# A helical minibinder against an archaeal YjbQ family protein

Target, a YjbQ family protein from Thermoprotei: MPLGLRLARLTLDSPGYTAEDLTPAVLGLIRRQRLTNGVVTLYAASPGTAVVLIEYEPELLKDLEELIASLGGRSPVVSEALLGKEASAPVVRGSLETGRFKNFVFIDLSRSPGEKEVVAVLEGVFEGG

Starting binder, 63 residues: MVFDDESDGDDEEEKKEFVQFKRQIIRAAIEAVEQFGSGGDDSDEEAILLIIIKFKYALFFPD

Predicted structure:
């Protein structure tokens, strides 16, 4: 059974110190590439940024950012280690399985407004091509 | 005190409850960090690291 590998780079315009739901972009990639069974991995390539699987709820994410500021507010390395630079979810028969209530969430812990980059790696079986 | 309407929107209400539980964990961790951070003791860093481990486990792993 042939397995494929496809990469995409997502460019995000961040005001700094923010969170963004990446799930719509991932669903778009899955649909356009026709990934049917496999895995999507997101990697937060920009310094001071992270990607996690968590509920995209504003109050929860504000509490999370407050905790990160308390733990590693002067240490970006601790903040990145706490959240992680990558997150993965399977795709089963075209369906993204992020877990119940969870989304791919990009978190920018920096105070540097600008373009940030997330690398998407799609692995598995691609139809129609 | 009738809760039959939960059968229709129970995913949304269950999500809210789950999110509020996670927020309680985060608020407790913030308070613990503030208590230990003001002490400035080296043993405080170990306690904070243990809180971090529990926090990551509770927030990012399913039930």
């Amino acid at each position: 059974m042939p397995l494929g590998l496809r990469l995409a780079r997502l460019t995000l315009d961040s005001p700094g110190y923010t969170a963004e739901d990446l799930t719509p972009a991932v669903l778009g990639l899955i649909r356009r590439q026709r990934l049917t069974n496999g895995v999507v991995t997101l990697y937060a390539a920009s310094p001071g940024t992270a990607v996690v699987l968590i509920e995209y709820e504003p109050e929860l994410l504000k509490d999370l950012e407050e905790l990160i500021a308390s733990l590693g507010g002067r240490s970006p390395v601790v903040s990145e280690a706490l959240l992680g630079k990558e997150a993965s979810a399977p795709v089963v028969r075209g369906s993204l399985e992020t877990g119940r209530f969870k989304n791919f969430v990009f978190i920018d812990l920096s105070r540097s407004p600008g373009e940030k980059e997330v690398v998407a790696v799609l692995e598995g079986v691609f139809e129609g091509g | 005190m009738v809760f039959d309407d939960e059968s229709d929107g129970d995913d949304e209400e269950e999500k809210k409850e789950f999110v509020q539980f996670k927020r309680q964990i985060i608020r407790a961790a913030i308070e613990a960090v503030e208590q230990f951070g003001s002490g400035g003791d080296d043993s405080d860093e170990e306690a904070i690291l243990l809180i971090i481990i529990k926090f990551k486990y509770a927030l990012f792993f399913p039930d």

The site combined an acidic stretch (target Glu55 to Glu66), a hydrophobic patch (Leu64, Leu67, Leu71, Leu82) and a loop bearing Arg100, Phe101 and Lys102. Binder helix 1 ran from that loop across the acidic stretch, while helix 2 lay against the patch.

All structures and binding changes here were computational predictions, not observations. Each mutant was built on and compared with the template, the best binder up to that point.

## Helix 1 and the acidic stretch

With p.Phe18Val, computed binding went up, and this mutant became the template. The phenylalanine had rested against target Glu55, whereas valine only grazed Glu55 and Phe101. Taking a bulky ring away from a carboxylate may have helped, but the contacts offered no clear explanation.

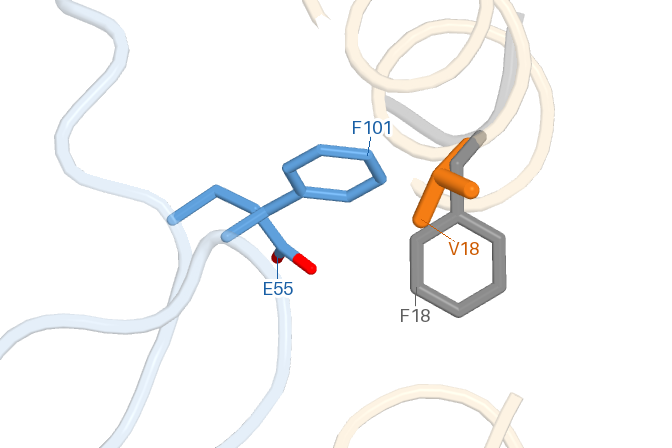
The p.Phe18Val replacement near target Glu55 and Phe101, with the old side chain gray, the new one orange and target residues blue. These views use one predicted model apiece and draw its polar contacts as dashes; the text counts only contacts that most of the models share.

The p.Arg23Phe replacement sent computed binding sharply down, leaving no reliable model of the complex. Arginine had lain against target Leu60 and formed salt bridges with Glu59 and Asp63. A phenyl ring could presumably cover the leucine, but had no charge to offer the acids.

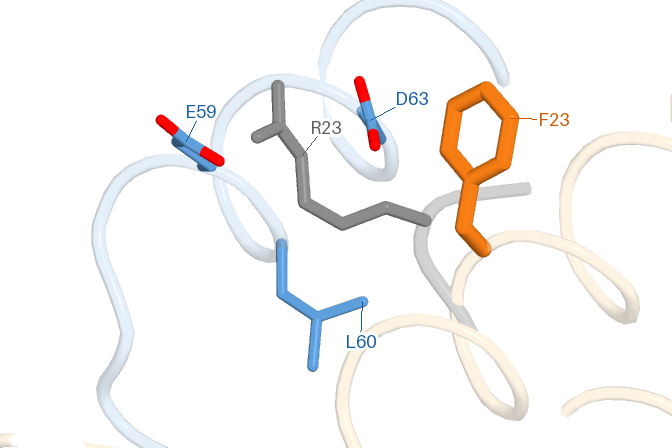
The p.Arg23Phe replacement beside target Glu59, Leu60 and Asp63.

For p.Glu14Gln/p.Val19Asn/p.Ala29Asp/p.Phe55Lys, computed binding also fell steeply, and the binder could not be placed with confidence. The mutant removed the charge that paired Glu14 with target Arg100 and made Val19 polar beside target Leu60. It also put charges where Ala29 and Phe55 had met target Leu67. Any of these could have been costly.

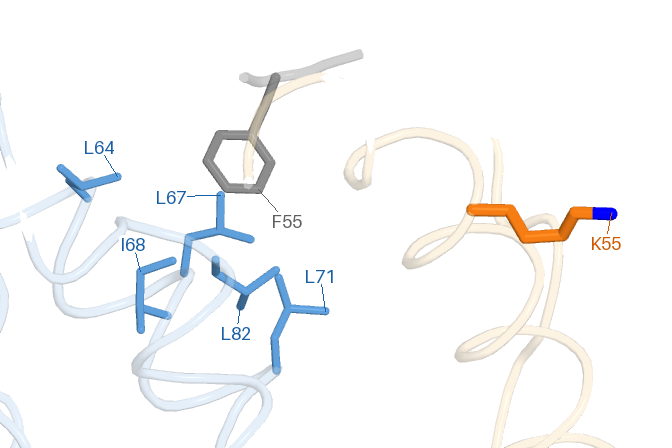
The p.Phe55Lys replacement, overlaid on the template's pose, near target Leu67 and Ile68.

## Around target Phe101

Computed binding went up with p.Met1Tyr/p.Lys15Tyr/p.Glu45Asp/p.Phe55Thr, and all four replacements were kept. Tyr15 traded lysine's salt bridge to target Glu57 for a hydrogen bond, and its ring lay against Glu55 and Phe101. Tyr1, Asp45 and Thr55 made only glancing contacts, while binder Gly37 and Ile48 newly engaged target Arg74. No single replacement could be credited.

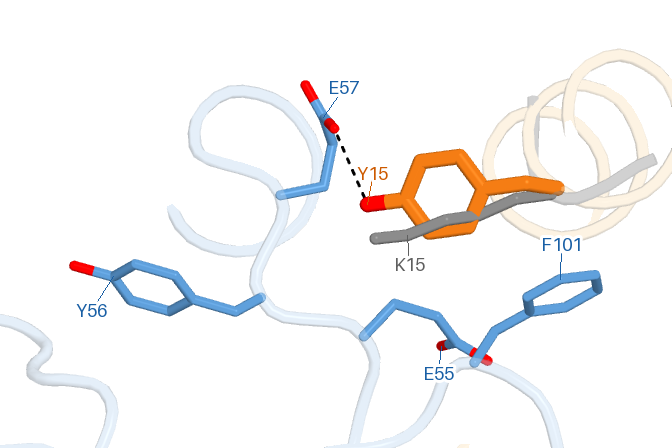
The p.Lys15Tyr replacement among target Glu55, Glu57 and Phe101.

Under p.Tyr15Asn, computed binding went down. Asparagine still reached target Phe101 but lost the Glu55 contact and the Glu57 hydrogen bond, and binder Phe60 lost its backbone bond to target Lys102. Tyrosine's length and broad ring apparently spanned this spot better.

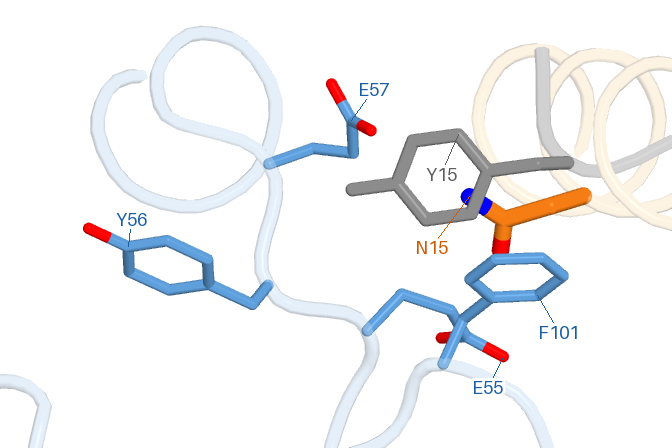
The p.Tyr15Asn replacement among target Glu55, Glu57 and Phe101.

The p.Ser7Phe mutant left computed binding about level and was not kept. Serine had made no lasting contact, and the new ring settled against target Phe101, so extra hydrophobic contact at this edge was not enough in itself.

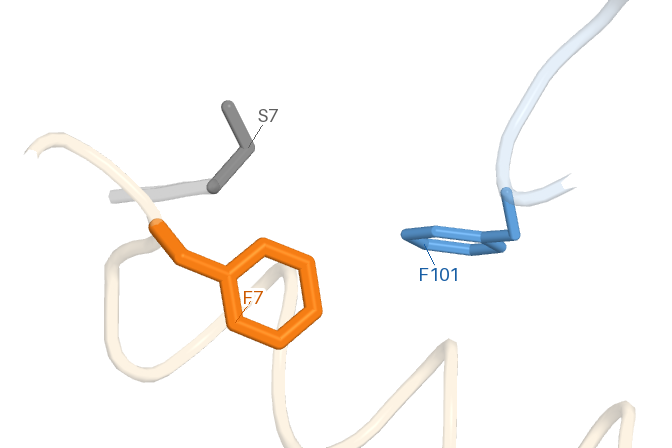
The p.Ser7Phe replacement beside target Phe101, with the template overlaid on the new pose.

## The hydrophobic patch and the periphery

With p.Glu14Asp/p.Arg27His/p.Val33Ile/p.Ile52Val, computed binding rose, giving a new template. Asp14 kept the salt bridge to target Arg100 and now also nestled against it. His27 hydrogen-bonded to target Asp63, replacing arginine's salt bridges to Asp63 and Glu66. Ile33 stayed on target Leu71, and binder Val52 held Leu71, Ala81 and Leu82 while releasing Leu67. These modest adjustments may have improved the fit, though their contributions could not be separated.

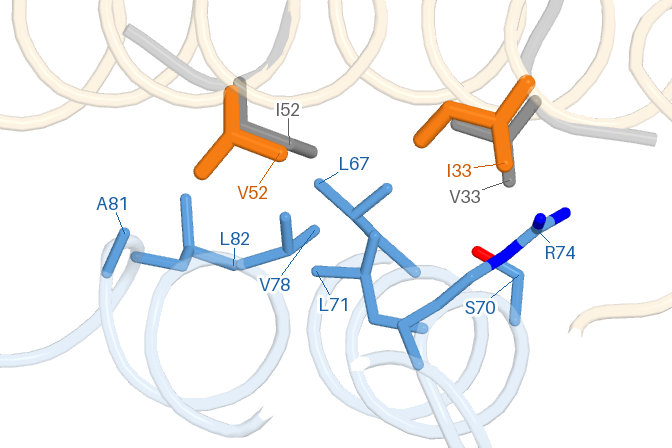
The p.Ile52Val and p.Val33Ile replacements near target Leu67, Leu71, Ala81 and Leu82.

The p.Asp4Asn replacement made no real difference to computed binding and was set aside. Neither side chain, out on the binder's N-terminal loop, stayed in touch with the target.

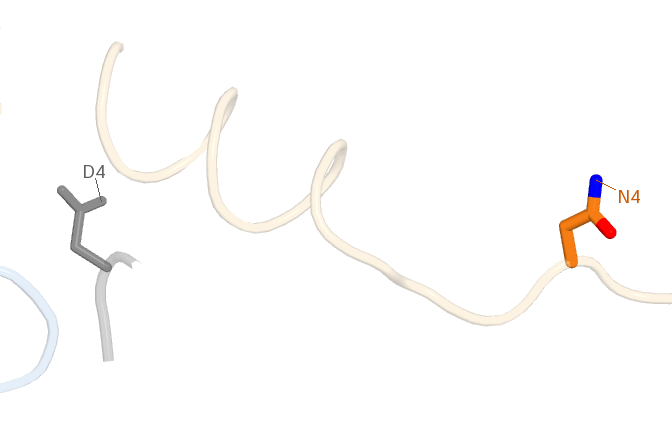
The p.Asp4Asn replacement, with the template overlaid on the new pose and no target residue close enough to draw.

For p.Val2Met/p.Tyr15Asn/p.Asp42Thr/p.Leu59Val, computed binding went far down. Binder positions 2 and 42 remained off the interface. Asn15 hydrogen-bonded to target Glu57 this time, but again lost Glu55. Leu59 had brushed target Leu53, Ile54 and Leu64, whereas valine brushed only Ile54. Shortening it may have compounded the known cost of Asn15.

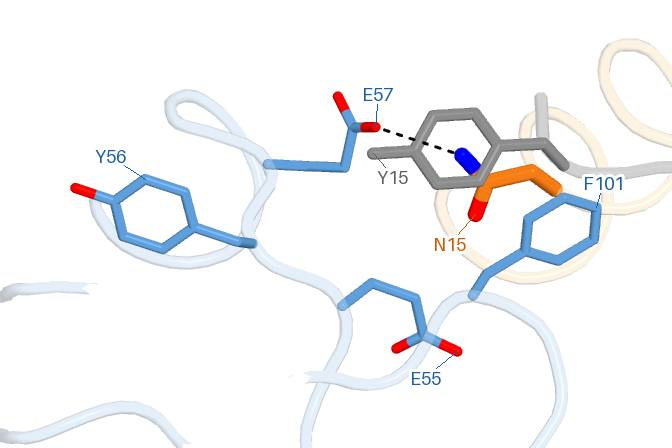
The p.Tyr15Asn replacement near target Glu55, Glu57 and Phe101.

Computed binding dropped with p.Val52Ala. Alanine kept target Leu71 but no longer reached Ala81 or Leu82, and binder Asp45 lost its hold on target Ser75 and Val78. Isoleucine and valine had both covered this hydrophobic hollow, so a lone methyl group was probably too small.

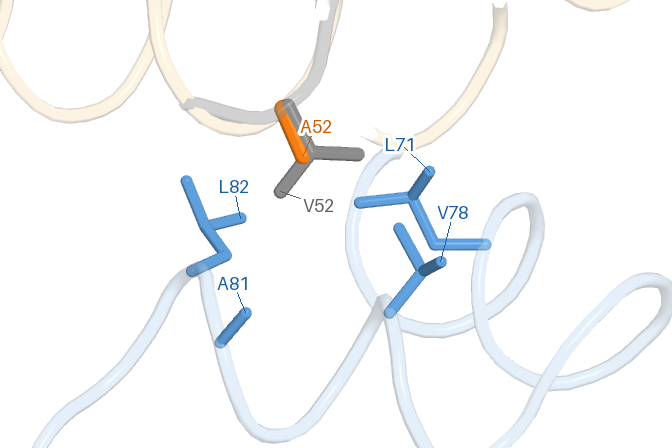
The p.Val52Ala replacement facing target Leu71, Ala81 and Leu82.

With p.Asp4Tyr, computed binding held steady and the template stood. Even a large aromatic side chain found no lasting partner from this position.

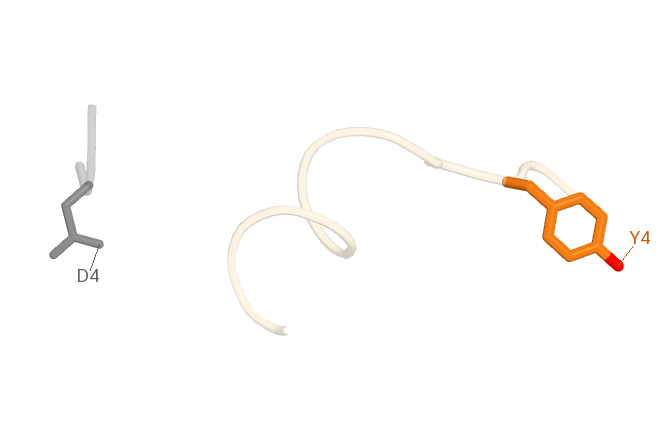
The p.Asp4Tyr replacement, with the template overlaid on the new pose and no target residue within drawing range.

## The middle of helix 1 and the N-terminal loop

The p.Lys22Arg/p.Arg23Phe/p.Gly39Leu/p.Leu59Val mutant took computed binding steeply down and yielded no trustworthy complex. Arg22 preserved the charge facing target Glu55, and binder Gly39 and Leu59 had touched the target only lightly. Phe23, which could not pair with target Glu59 and Asp63, was the likeliest cause, having caused a similar fall alone.

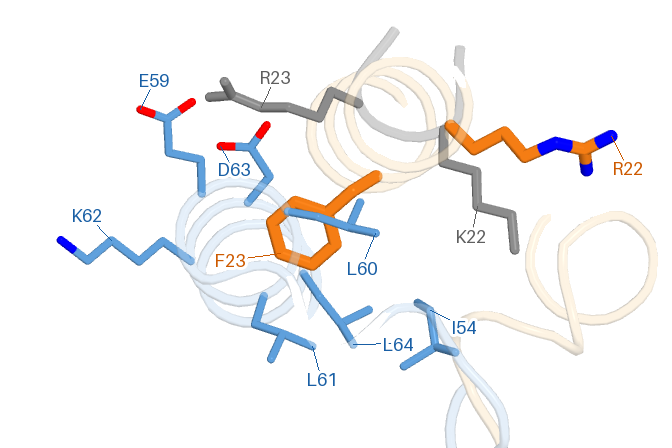
The p.Lys22Arg and p.Arg23Phe replacements, overlaid on the template's pose, near target Glu59, Leu60 and Asp63.

With p.Lys22Leu/p.Ile30Val/p.Asp45Glu/p.Ile48Met, computed binding went down heavily. Leu22 kept target Leu60 but forfeited the Glu55 salt bridge, and Val30 kept Leu67 but lost Glu66. Glu45 abandoned aspartate's contacts with target Ser75 and Val78, while Met48 only skimmed the surface where isoleucine had gripped Arg74 and Val78. The losses probably added up.

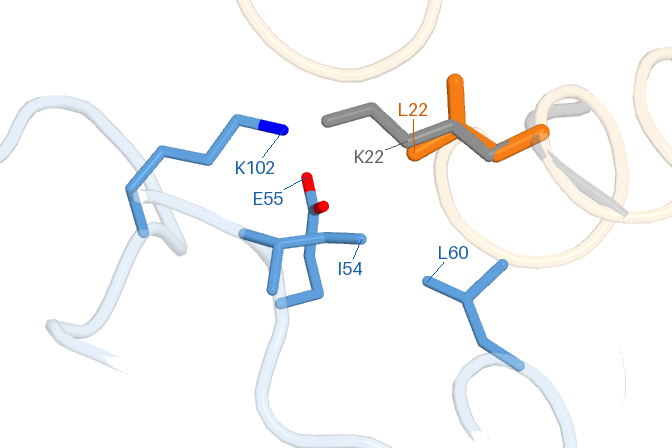
The p.Lys22Leu replacement near target Glu55 and Leu60.

Computed binding was essentially unchanged by p.Tyr1His, which was not carried forward. Neither ring made a persistent contact from the tip of the chain.

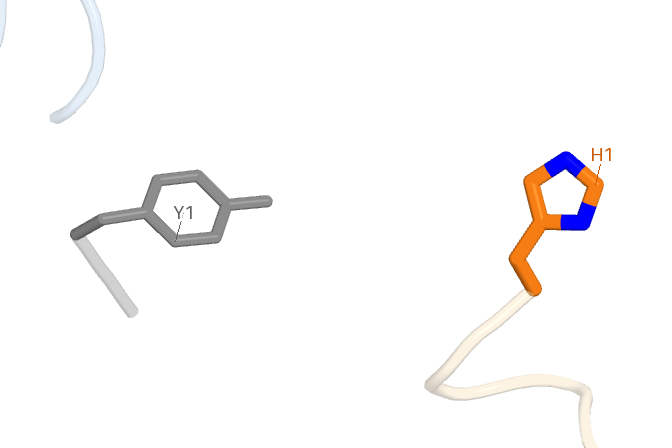
The p.Tyr1His replacement, with the template overlaid on the new pose and no target residue near enough to show.

The p.Arg23Tyr replacement brought a large fall in computed binding, with no dependable placement of the binder. A hydroxyl on the ring apparently could not stand in for arginine's positive charge between target Glu59 and Asp63.

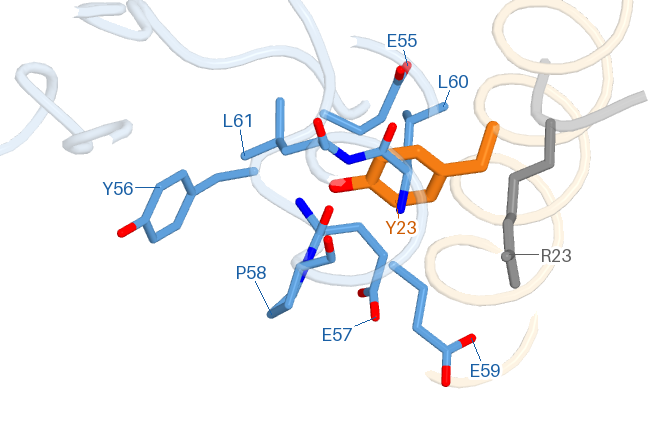
The p.Arg23Tyr replacement, overlaid on the template's pose, near target Glu57, Glu59 and Leu60.

For p.Phe3Ala/p.Asp4Asn/p.Lys22Ser/p.Leu59Phe, computed binding plunged, and the binding mode became uncertain. Binder positions 3 and 4 had been off the interface, and Asn4 alone had been neutral. Suspicion therefore fell on Ser22, short and uncharged where lysine had engaged target Glu55 and Leu60, and on Phe59, possibly too bulky beside target Ile54.

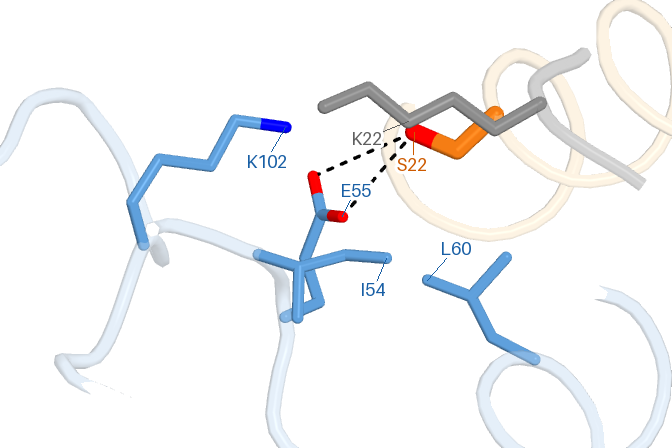
The p.Lys22Ser replacement near target Glu55 and Leu60.

## The flanking loops and neighbouring helices

Computed binding went down with p.Tyr1Ile/p.Asp11Asn/p.Gly39Asp/p.Asp45Gln. Ile1 and Asp39 made no stable contacts, and Asn11 gave up the salt bridge to target Arg100. Gln45 lost the hydrogen bond to target Ser75, and neighbouring Ile48 came away from target Arg74 and Val78. Both ends of the interface seemed to have loosened.

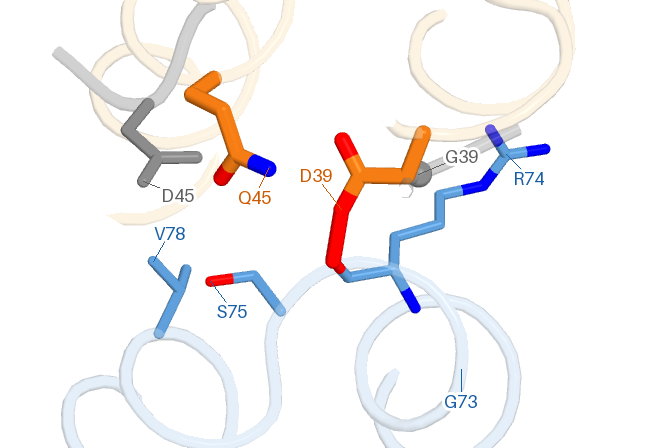
The p.Asp45Gln and p.Gly39Asp replacements near target Arg74, Ser75 and Val78.

With p.Tyr1Leu/p.Lys22Tyr/p.Arg23Tyr/p.Thr55Trp, computed binding fell a long way, and no convincing complex emerged. The new tyrosines removed the positive charges facing target Glu55, Glu59 and Asp63. Since Tyr23 alone had done comparable damage, little could be learned about Leu1, or about Trp55 where threonine had grazed target Leu67 and Leu82.

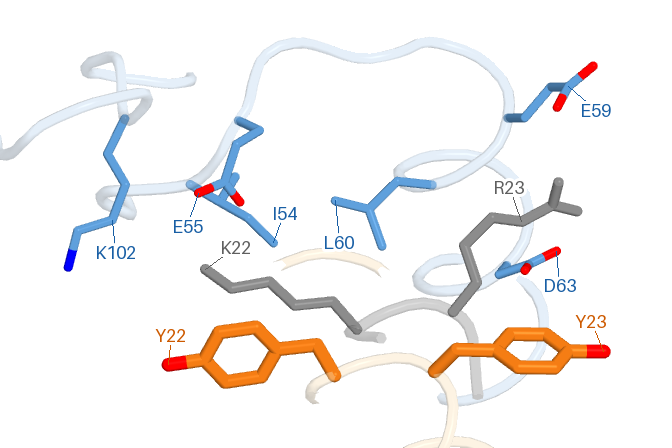
The p.Lys22Tyr and p.Arg23Tyr replacements, overlaid on the template's pose, near target Glu55, Glu59 and Asp63.

The p.Pro62Thr replacement raised computed binding and was kept. Proline had scarcely met target Lys102, whereas threonine made a backbone hydrogen bond to it. The binder's own Asp63 now lay against target Gly99, hydrogen-bonded to the Arg100 backbone and formed a salt bridge with Lys102. Removing the proline ring, which restricts the backbone and leaves it without an amide hydrogen, probably let the tail settle along this loop.

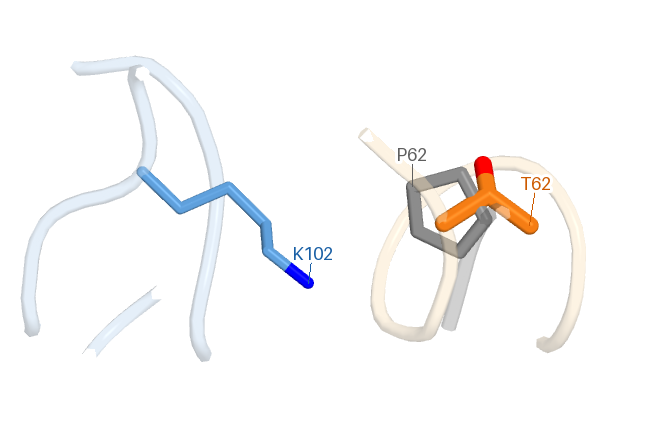
The p.Pro62Thr replacement beside target Lys102.

## The surface as a whole

That mutant was the best overall, with computed binding far above that of the starting binder and a confidently predicted interface.

Final binder: YVFDDESDGDDEEDYKEVVQFKRQIIHAAIEAIEQFGSGGDDSDDEAILLIVIKTKYALFFTD

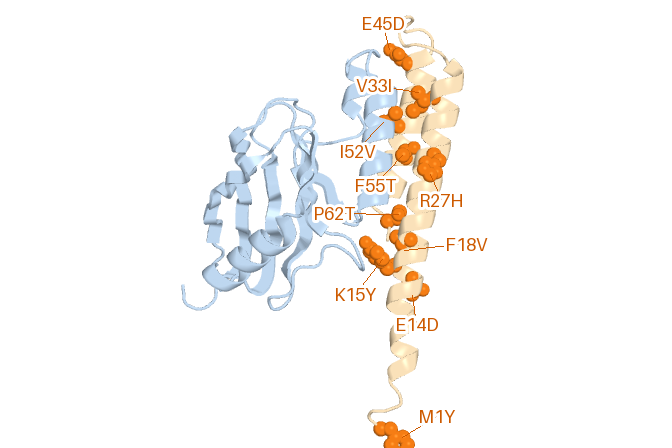
The final complex, with the target pale blue, the binder pale orange and side chains that differ from the start as orange spheres.

Across the acidic stretch, the predictions favored positive charge: above all binder Arg23 against target Glu59 and Asp63, and probably Lys22 against Glu55, although position 22 was never changed alone. Around target Arg100 and Phe101, they favored acidic residues at binder positions 11 and 14, a tyrosine at 15, and valine over phenylalanine at 18.

On the hydrophobic patch, the favored models used aliphatic side chains at binder positions 26, 30, 33, 48 and 52, the last needing more bulk than alanine. Binder Phe60 covered target Val52, Ile54 and nearby leucines, and binder Asp45 hydrogen-bonded to target Ser75. Threonine was preferred to proline at binder position 62, with the acidic C-terminal residue meeting target Lys102.

The predictions argued against aromatics at binder position 23, short side chains at 15 and 52 and, less certainly, uncharged residues at 22 or charges facing target Leu67. Single replacements at binder positions 1, 4 and 7 offered no computed gain.